How does a protein grip a surface crowded with arginines? Their charged tips invite carboxylates and hydrogen bonds, while their long stems, like the tryptophans and histidines among them, offer room for packing. That is the problem posed by our target, an iron-binding CDGSH-type zinc finger domain protein from Gemmatimonadota.

Here is the target: MSTDDIGADAGGAEAVPAPEAPYPAPDLTREYRTADITVQWYASRCIHSGYCARALHAVFDPRRRPWIDPTAASPDDIATTVLRCPSGALHFVRHDAGAQEQPDRPTTLTPIRNGPLYARGDIEIRALDGSVLRRDTRVSLCRCALSRQVPFCDNSCRTSNWREPVGAQNGPNGTPDPAPPINDRR

And here is our starting binder, a minibinder of 89 residues: MKNKKTKKEILEDYKKAFKKQYGSDINDKDKEFLLDIHDELKKSGYSSSYDAIQITKKLAKKYYPELDEDEQELIAWVFFDIYDYIRNR

Here is the predicted structure of the unmutated complex.
């Protein structure tokens, strides 16, 4: 009895599938809504990567008020663009039949050359005392130790022209590549 | 670099870069903002992009006072990226 068949108990309410969309977190800055999609913006999480404005400028144009116009593109194009935001500054909720935002599987952690660690997945960042600092599906984590909001990236790696040490990311024995400028995300 | 570019030449460089990056044109207020960014950043002799973005954010408050502070920061980064691209190409 004490071994085996943990999954054989059919009657229990074990893991419930993840809900269809994340709750708005308390640091939500603003929502931008159509009948089909709501875009959620968390200004304090933005590392100013610029992906959204370059990828879908009709929707994401900071010169406009409001700067996000979700009527300007299809909900699918908006969702695709939002998912490229590396820091979790943008999220969406679908009100149509389109797929809700879900965490990536597997969870991945990708060191960006001379930049942050991009985390994608079902992520919980905790303080040493166990309190939750952030729960998110996309987070950019500081690798430069210069961020003003450690452990989260605030783009200080770019603004200080930080260069990572030679290491495994550059291949065996750490032979350096010519390091690109911080703005090589073009 | 031997000859100082005219205001018109500077603006043309920035217009082309902005169109390439964002696919849109700049209006007259955007042009004045870019010129002021160009002049203030060159005058400042800044040593870090952190200092440069603080100057640019201050200018964004001058040119886009109708935007809130988070929006002013977004637009400052958008335009600083254009300046930085031109400077480092």
């Amino acid at each position: 009895m004490s071994t085996d068949d943990i999954g054989a108990d059919a009657g229990g309410a074990e893991a419930v599938p993840a809900p269809e969309a994340p709750y708005p977190a308390p640091d939500l800055t603003r929502e931008y809504r159509t009948a089909d999609i709501t875009v959620q913006w968390y200004a304090s999480r933005c590392i100013h990567s610029g992906y959204c404005a370059r990828a879908l400028h009709a929707v994401f144009d900071p010169r406009r008020r409001p700067w996000i116009d979700p009527t300007a593109a299809s909900p699918d194009d908006i969702a695709t663009t939002v998912l490229r935001c590396p820091s979790g500054a943008l999220h969406f909720v679908r009100h149509d039949a389109g797929a809700q935002e879900q965490p990536d599987r597997p969870t991945t952690l990708t060191p960006i050359r001379n930049g942050p660690l991009y985390a994608r997945g079902d992520i919980e960042i905790r303080a040493l005392d166990g309190s939750v600092l952030r729960r998110d599906t996309r987070v950019s984590l500081c690798r430069c130790a210069l961020s003003r909001q450690v452990p989260f990236c605030d783009n200080s790696c770019r603004t200080s022209n930080w260069r990572e040490p030679v290491g495994a990311q550059n291949g065996p024995n750490g032979t350096p590549d010519p390091a690109p400028p911080i703005n090589d995300r073009r | 670099m031997k000859n100082k570019k005219t205001k018109k030449e500077i603006l043309e460089d920035y217009k082309k870069a902005f169109k390439k990056q964002y696919g849109s044109d700049i209006n007259d207020k955007d042009k004045e903002f870019l010129l002021d960014i160009h002049d203030e950043l060159k005058k400042s002799g800044y040593s870090s992009s952190y200092d440069a973005i603080q100057i640019t954010k201050k200018l964004a408050k001058k040119y886009y006072p109708e935007l809130d502070e988070d929006e002013q920061e977004l637009i400052a980064w958008v335009f600083f990226d254009i300046y930085d691209y031109i400077r480092n190409r």

Every structure and outcome we discuss is computed, not measured.

The binder's fourth helix lies across the target's Trp41, His48, Pro62 and Trp67, with acidic side chains reaching the target's Arg30 and Arg158. Its first helix and the following loop help surround the target's Arg63, and its third helix meets the target's Thr159. Each substitution is made in the binder, on the running best, which begins as this starting sequence.

## Design 1: four scattered positions

Changing aspartate 25 to asparagine, tyrosine 50 to phenylalanine, glutamate 66 to aspartate and isoleucine 75 to glutamine likely makes a looser binder than the running best. Positions 25 and 66 lose backbone hydrogen bonds to the target's Arg63 and Arg65. Phe50 still rests against the target's Arg148 but loses its backbone bond to Thr159. Gln75 trades packing for hydrogen bonds to the target's Pro62 and Arg63, apparently too little compensation.

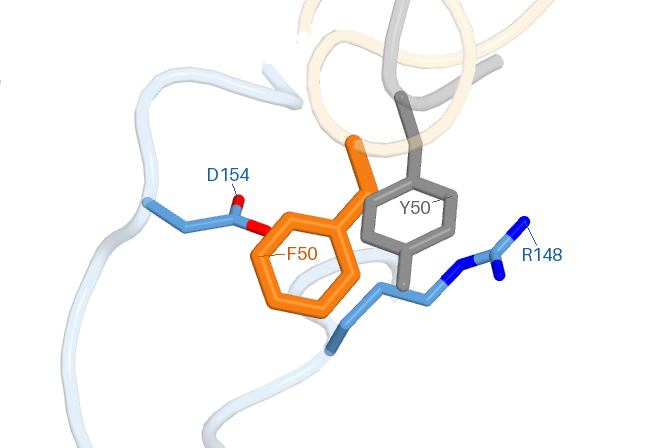
Tyrosine 50 to phenylalanine near the target's Arg148 and Asp154, with the old binder overlaid on the new pose, the old side chain gray, the new one orange and target residues blue. These views use one predicted model apiece and draw its polar contacts as dashes; some don't hold up in repeat predictions, and the text doesn't count them.

## Design 2: the third helix

Once we change serine 49 to alanine, the binder is predicted to be neither tighter nor weaker. Ala49 still touches the target's Thr159 and adds a backbone hydrogen bond to it, so the hydroxyl seems dispensable. We keep serine.

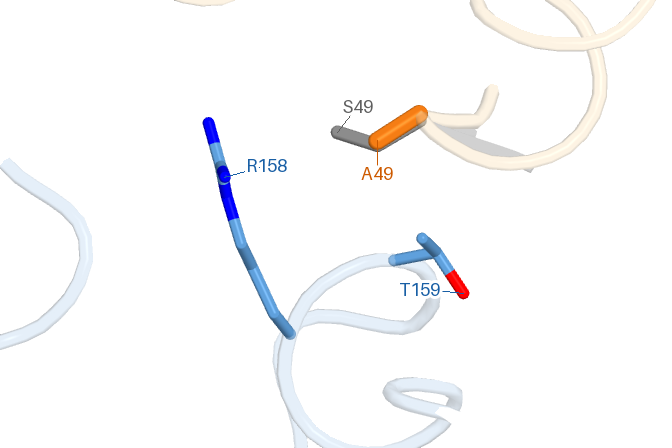
Serine 49 to alanine, beside the target's Arg158 and Thr159.

## Design 3: in and around the fourth helix

With serine 48 to threonine, aspartate 68 to lysine, aspartate 70 to methionine and isoleucine 75 to phenylalanine, the predicted interaction is severely undermined. No reliable pose emerges, so we cannot read new contacts. Asp68 had paired with the target's Arg30, and a lysine could repel it, but any of the four may contribute.

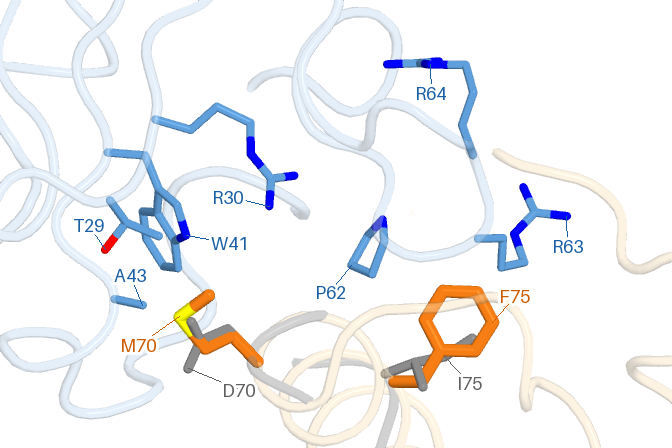
Aspartate 70 to methionine and isoleucine 75 to phenylalanine, with the target's Trp41, Ala43, Pro62 and Arg63.

## Design 4: the first and fourth helices

The variant with glutamine 21 to methionine, tyrosine 22 to leucine, glutamate 71 to methionine and aspartate 84 to tyrosine is predicted to associate far less readily than the running best. The pose shifts, and the salt bridges from positions 71 and 84 to the target's Arg30 and Arg158 disappear. Leu22 touches the target's His57 but leaves Ala53 and Arg54. Met71 settles against the target's Trp41 and Trp67, which apparently cannot offset these losses.

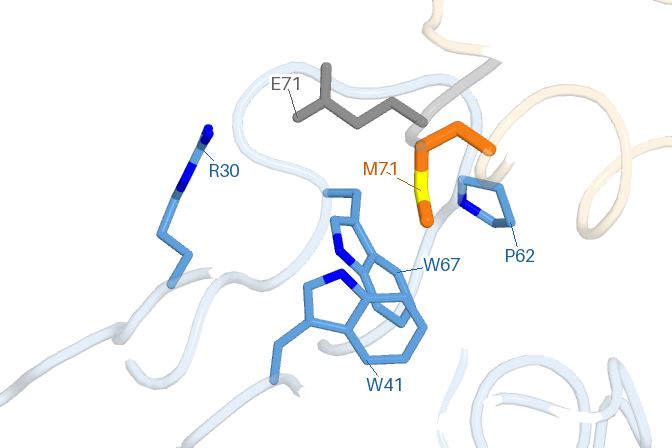
Glutamate 71 to methionine, among the target's Arg30, Trp41, Pro62 and Trp67.

## Design 5: a longer acid

If we change aspartate 70 to glutamate, we would expect the binder to hold the target about as tightly as the running best does. Either acid lies against the target's Trp41 and Ala43 without forming a salt bridge, so extra reach seems to offer nothing. Aspartate stays.

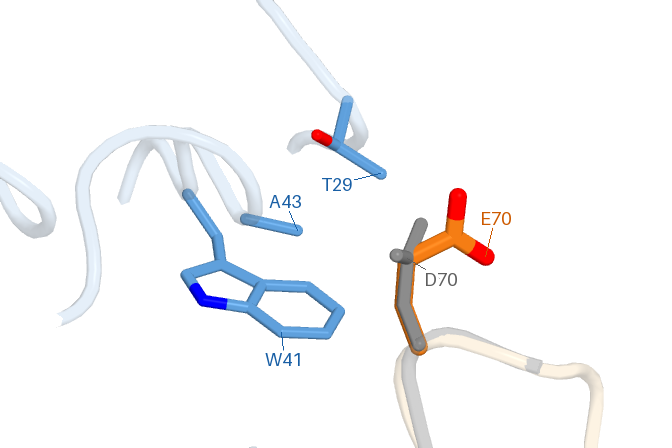
Aspartate 70 to glutamate, with the target's Thr29, Trp41 and Ala43.

## Design 6: around the target's His48

Under serine 48 to leucine, aspartate 70 to glutamine, glutamate 73 to serine and tryptophan 77 to arginine, predicted affinity moves sharply downward. Trp77 had spanned the target's His48, Arg158 and Thr159. Arg77 keeps hold of the histidine but brings positive charge near the target's Arg158 and Arg185, a plausible penalty. Meanwhile, Ser73 only grazes the target's His48, and both Gln70 and the binder's Leu74 come away from the target's Trp41.

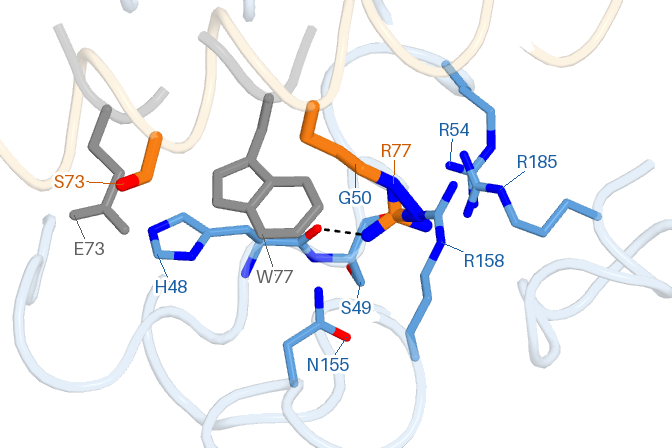
Tryptophan 77 to arginine and glutamate 73 to serine, near the target's His48, Arg158 and Arg185.

## Design 7: the first loop

Changing serine 24 to aspartate likely leaves the binder neither tighter nor looser. A hydrogen bond to the target's Arg63 becomes a salt bridge, but the new carboxylate also sits near the target's Asp61. Attraction and repulsion may cancel, and we keep serine.

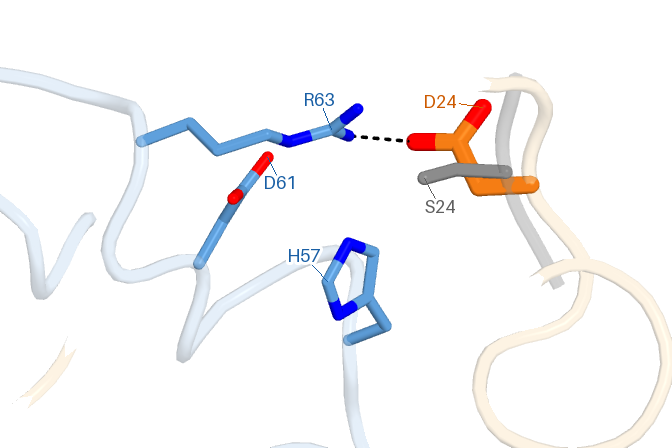
Serine 24 to aspartate, with the target's His57, Asp61 and Arg63.

## Design 8: three acids and a leucine

Once we introduce glutamate 66 to alanine, leucine 74 to methionine, aspartate 81 to serine and aspartate 84 to isoleucine, the binder is predicted to become weaker. Met74 preserves packing on the target's Trp41 and Trp67, and Ala66 preserves the backbone bond to its Arg65. The likelier cost is at positions 81 and 84, which both give up salt bridges to the target's Arg158.

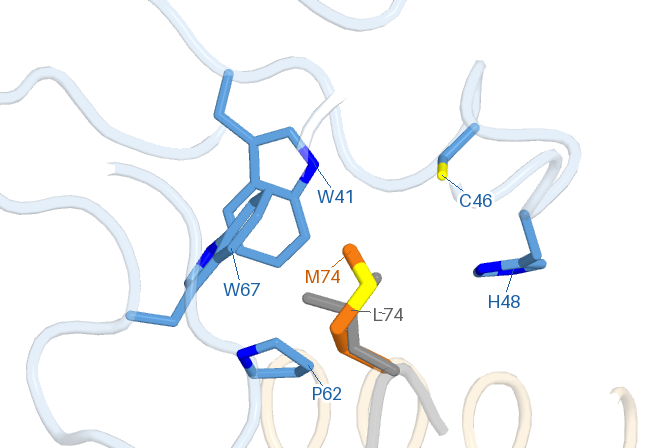
Leucine 74 to methionine, with the target's Trp41, His48, Pro62 and Trp67.

## Design 9: an added hydroxyl

With phenylalanine 18 to tyrosine, the modelled interaction is essentially undisturbed. The ring still lies against the target's Arg63 and now hydrogen bonds to it as well. That arginine is already well supplied with partners, so another may add little. Phenylalanine stays.

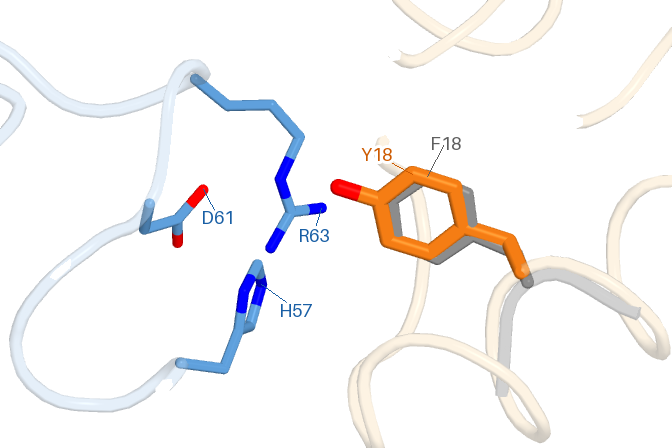
Phenylalanine 18 to tyrosine, near the target's His57, Asp61 and Arg63.

## Design 10: a loop and the fourth helix

The variant with glycine 23 to leucine, glutamate 71 to proline, leucine 74 to phenylalanine and aspartate 84 to histidine is expected to associate far less readily than the running best. We get no trustworthy pose, so explanations are tentative. The acids that paired with the target's Arg30 and Arg158 from positions 71 and 84 are gone, proline may disturb the helix, and the loop may need glycine's flexibility.

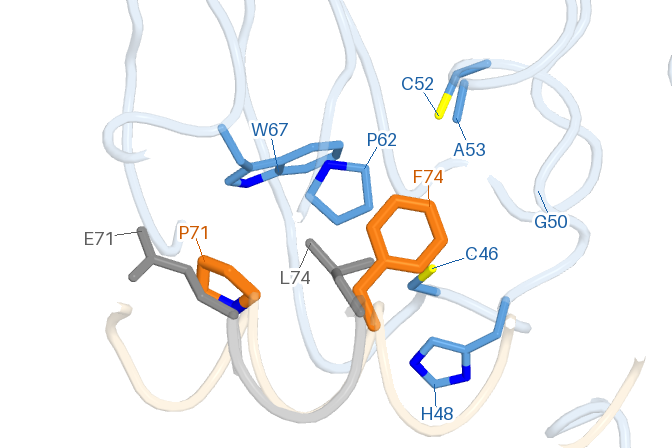
Leucine 74 to phenylalanine and glutamate 71 to proline, with the target's His48, Pro62 and Trp67.

## Design 11: position 49 again

If we change serine 49 to methionine, we would expect tighter binding than the running best achieves. Serine touches only the target's Thr159, whereas methionine also lies against Arg158. Since alanine makes no real difference here, the benefit probably comes from a nonpolar chain long enough to reach that arginine. This becomes the running best.

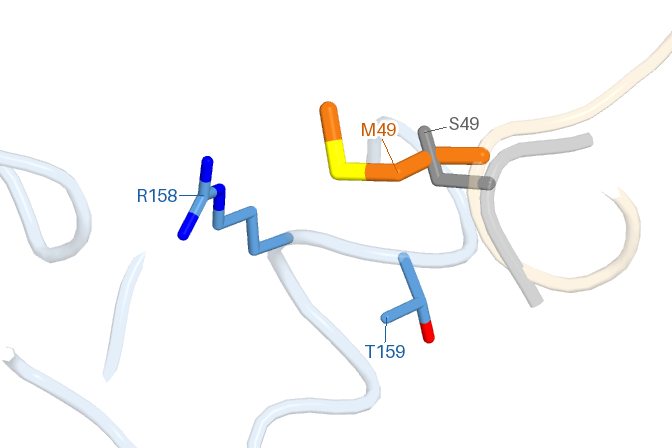
Serine 49 to methionine, beside the target's Arg158 and Thr159.

## Design 12: positions 50, 67, 73 and 78

Under tyrosine 50 to arginine, leucine 67 to alanine, glutamate 73 to aspartate and valine 78 to methionine, predicted affinity moves upward. Arg50 keeps the backbone bond to the target's Thr159 and adds hydrogen bonds to Ser156, Thr159 and Ser160, despite the target's Arg148 nearby. Met78 extends its packing from the target's Pro62 to Arg63. Ala67 still touches the target's Arg65, while Asp73 largely withdraws from His48.

Positions 50 and 78 are plausible contributors, but we cannot divide the credit. All four substitutions join Met49 in the running best.

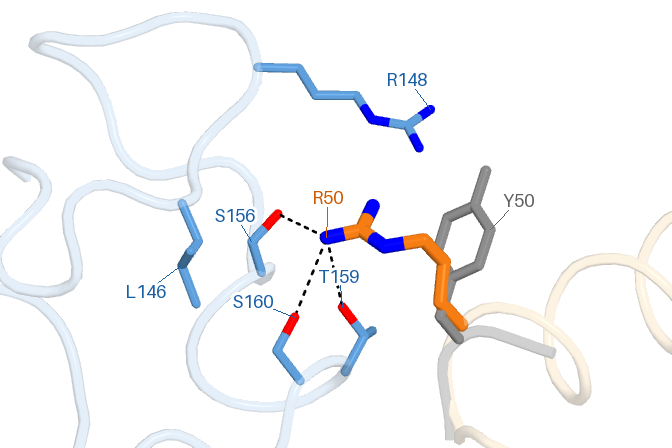
Tyrosine 50 to arginine, with the target's Arg148, Ser156, Thr159 and Ser160.

## Design 13: a smaller ring

Changing tryptophan 77 to phenylalanine likely makes the binder neither tighter nor looser. The smaller ring stays on the target's His48 but no longer reaches Arg158 or Thr159. The binder's Ile53 now meets that threonine, perhaps compensating. We keep tryptophan.

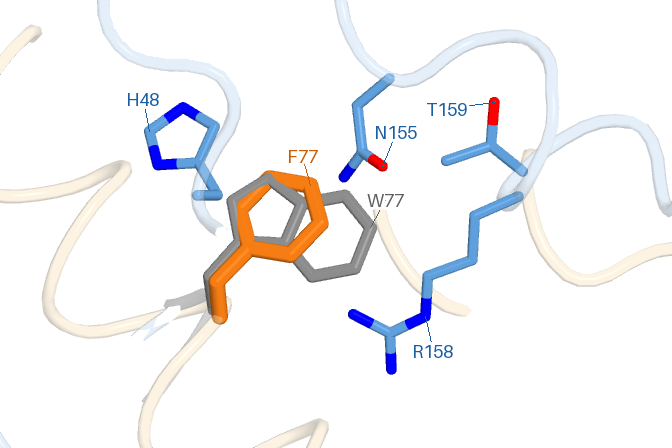
Tryptophan 77 to phenylalanine, with the target's His48, Asn155, Arg158 and Thr159.

## Design 14: positions 21, 64, 71 and 73

Once we introduce glutamine 21 to alanine, tyrosine 64 to phenylalanine, glutamate 71 to tryptophan and aspartate 73 to histidine, the binder is predicted to become much weaker. In the running best, Glu71 pairs with the target's Arg30 and Arg65. Trp71 finds packing and a hydrogen bond to the target's Pro62 backbone, but cannot replace those salt bridges, which is a likely cost. Ala21 also loosens contact with the target's Arg54, while His73 gains packing on the target's His48.

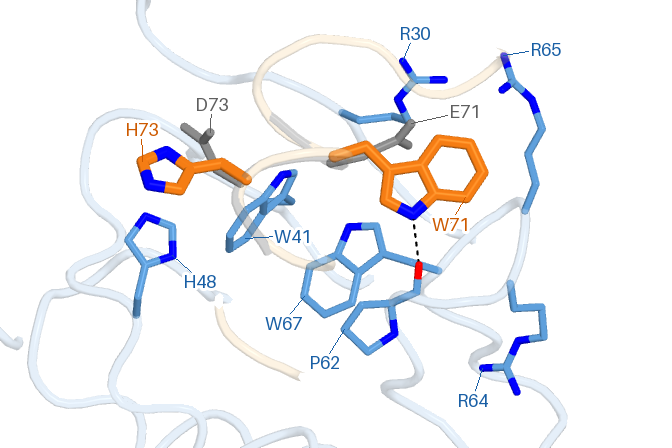
Glutamate 71 to tryptophan and aspartate 73 to histidine, near the target's Arg30, His48, Arg65 and Trp67.

## Design 15: position 70 again

With aspartate 70 to tryptophan, the predicted interaction is largely undisturbed. The ring keeps contact with the target's Trp41 and Ala43 and adds Ser44, while the binder's Tyr64 and Met78 slip off the target's Arg63. Taken with the glutamate result, this suggests a permissive position. Aspartate remains.

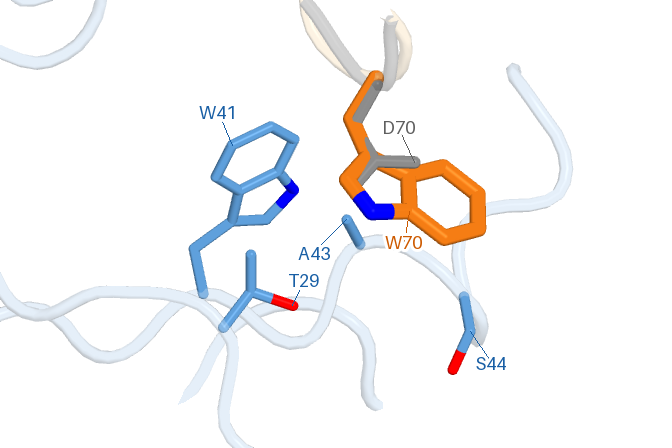
Aspartate 70 to tryptophan, with the target's Trp41, Ala43 and Ser44.

## Design 16: position 24 again

The serine 24 to alanine variant is predicted to associate about as readily as the running best. Hydrogen bonds to the target's His57 and Arg63 give way to simple packing on His57. Those bonds may be worth little more than bonds to water. Serine stays.

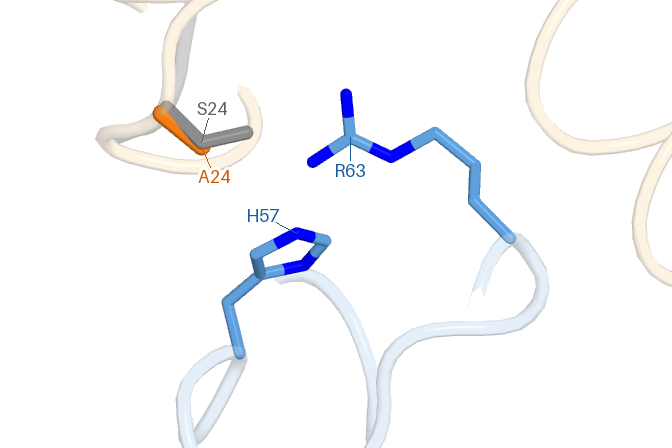
Serine 24 to alanine, beside the target's His57 and Arg63.

## Design 17: a shorter acid

If we change glutamate 66 to aspartate, we would expect binding about as tight as that of the running best. In this background, either residue only brushes the target's Arg65, so there seems little to lose. We keep glutamate.

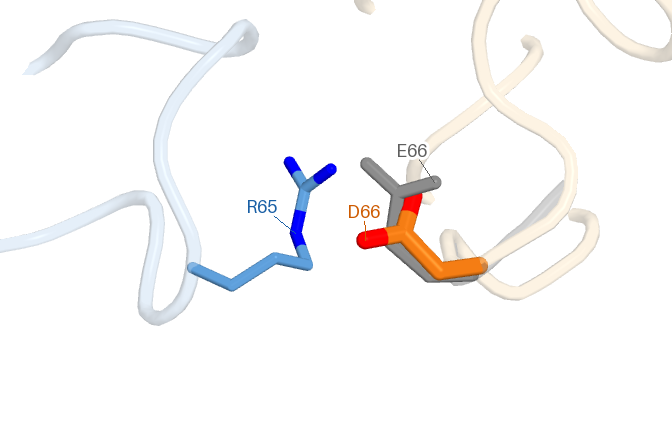
Glutamate 66 to aspartate, near the target's Arg65.

## What this target wants

The best overall is design 12, carrying Met49, Arg50, Ala67, Asp73 and Met78. It is predicted to bind far better than the starting binder, and its modelled interface is confident.

Here is its sequence: MKNKKTKKEILEDYKKAFKKQYGSDINDKDKEFLLDIHDELKKSGYSSMRDAIQITKKLAKKYYPEADEDEQDLIAWMFFDIYDYIRNR

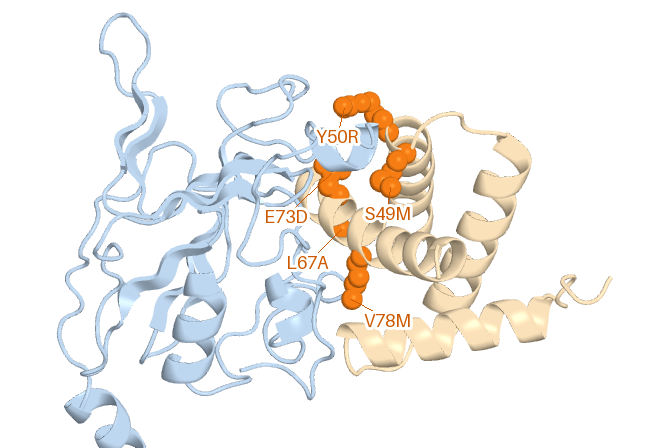
The final complex, with the target pale blue, the binder pale orange and the side chains that differ from the start as orange spheres.

The predictions favor acids facing the target's arginines: binder Asp68 and Glu71 at Arg30, Glu71 also at Arg65, and Asp81 and Asp84 at Arg158. Between these sit the binder's nonpolar Leu74, Ile75 and Met78, covering the target's patch around Pro62, and an aromatic ring at position 77 against the target's His48. Binder Phe18, Asp25 and Asp30 surround the target's Arg63, while binder Tyr22 covers Ala53, Arg54 and His57.

At the target's Arg158 and Thr159, the predictions favor a long nonpolar side chain at binder position 49, the only gain traced to a single substitution. Beside it, they support a long hydrogen bond donor at position 50, though only as part of a group. Binder positions 24, 66 and 70 accept the single substitutions tried, and position 18 takes either phenylalanine or tyrosine.

The predictions argue against removing the paired acids, especially Glu71 and Asp84, putting positive charge at position 68 or 77, or placing proline in the fourth helix. Each of those warnings comes from combined substitutions, so it remains an inference. Extra contacts alone are often not enough, and the favored design adds packing and hydrogen bonds while keeping its salt bridges.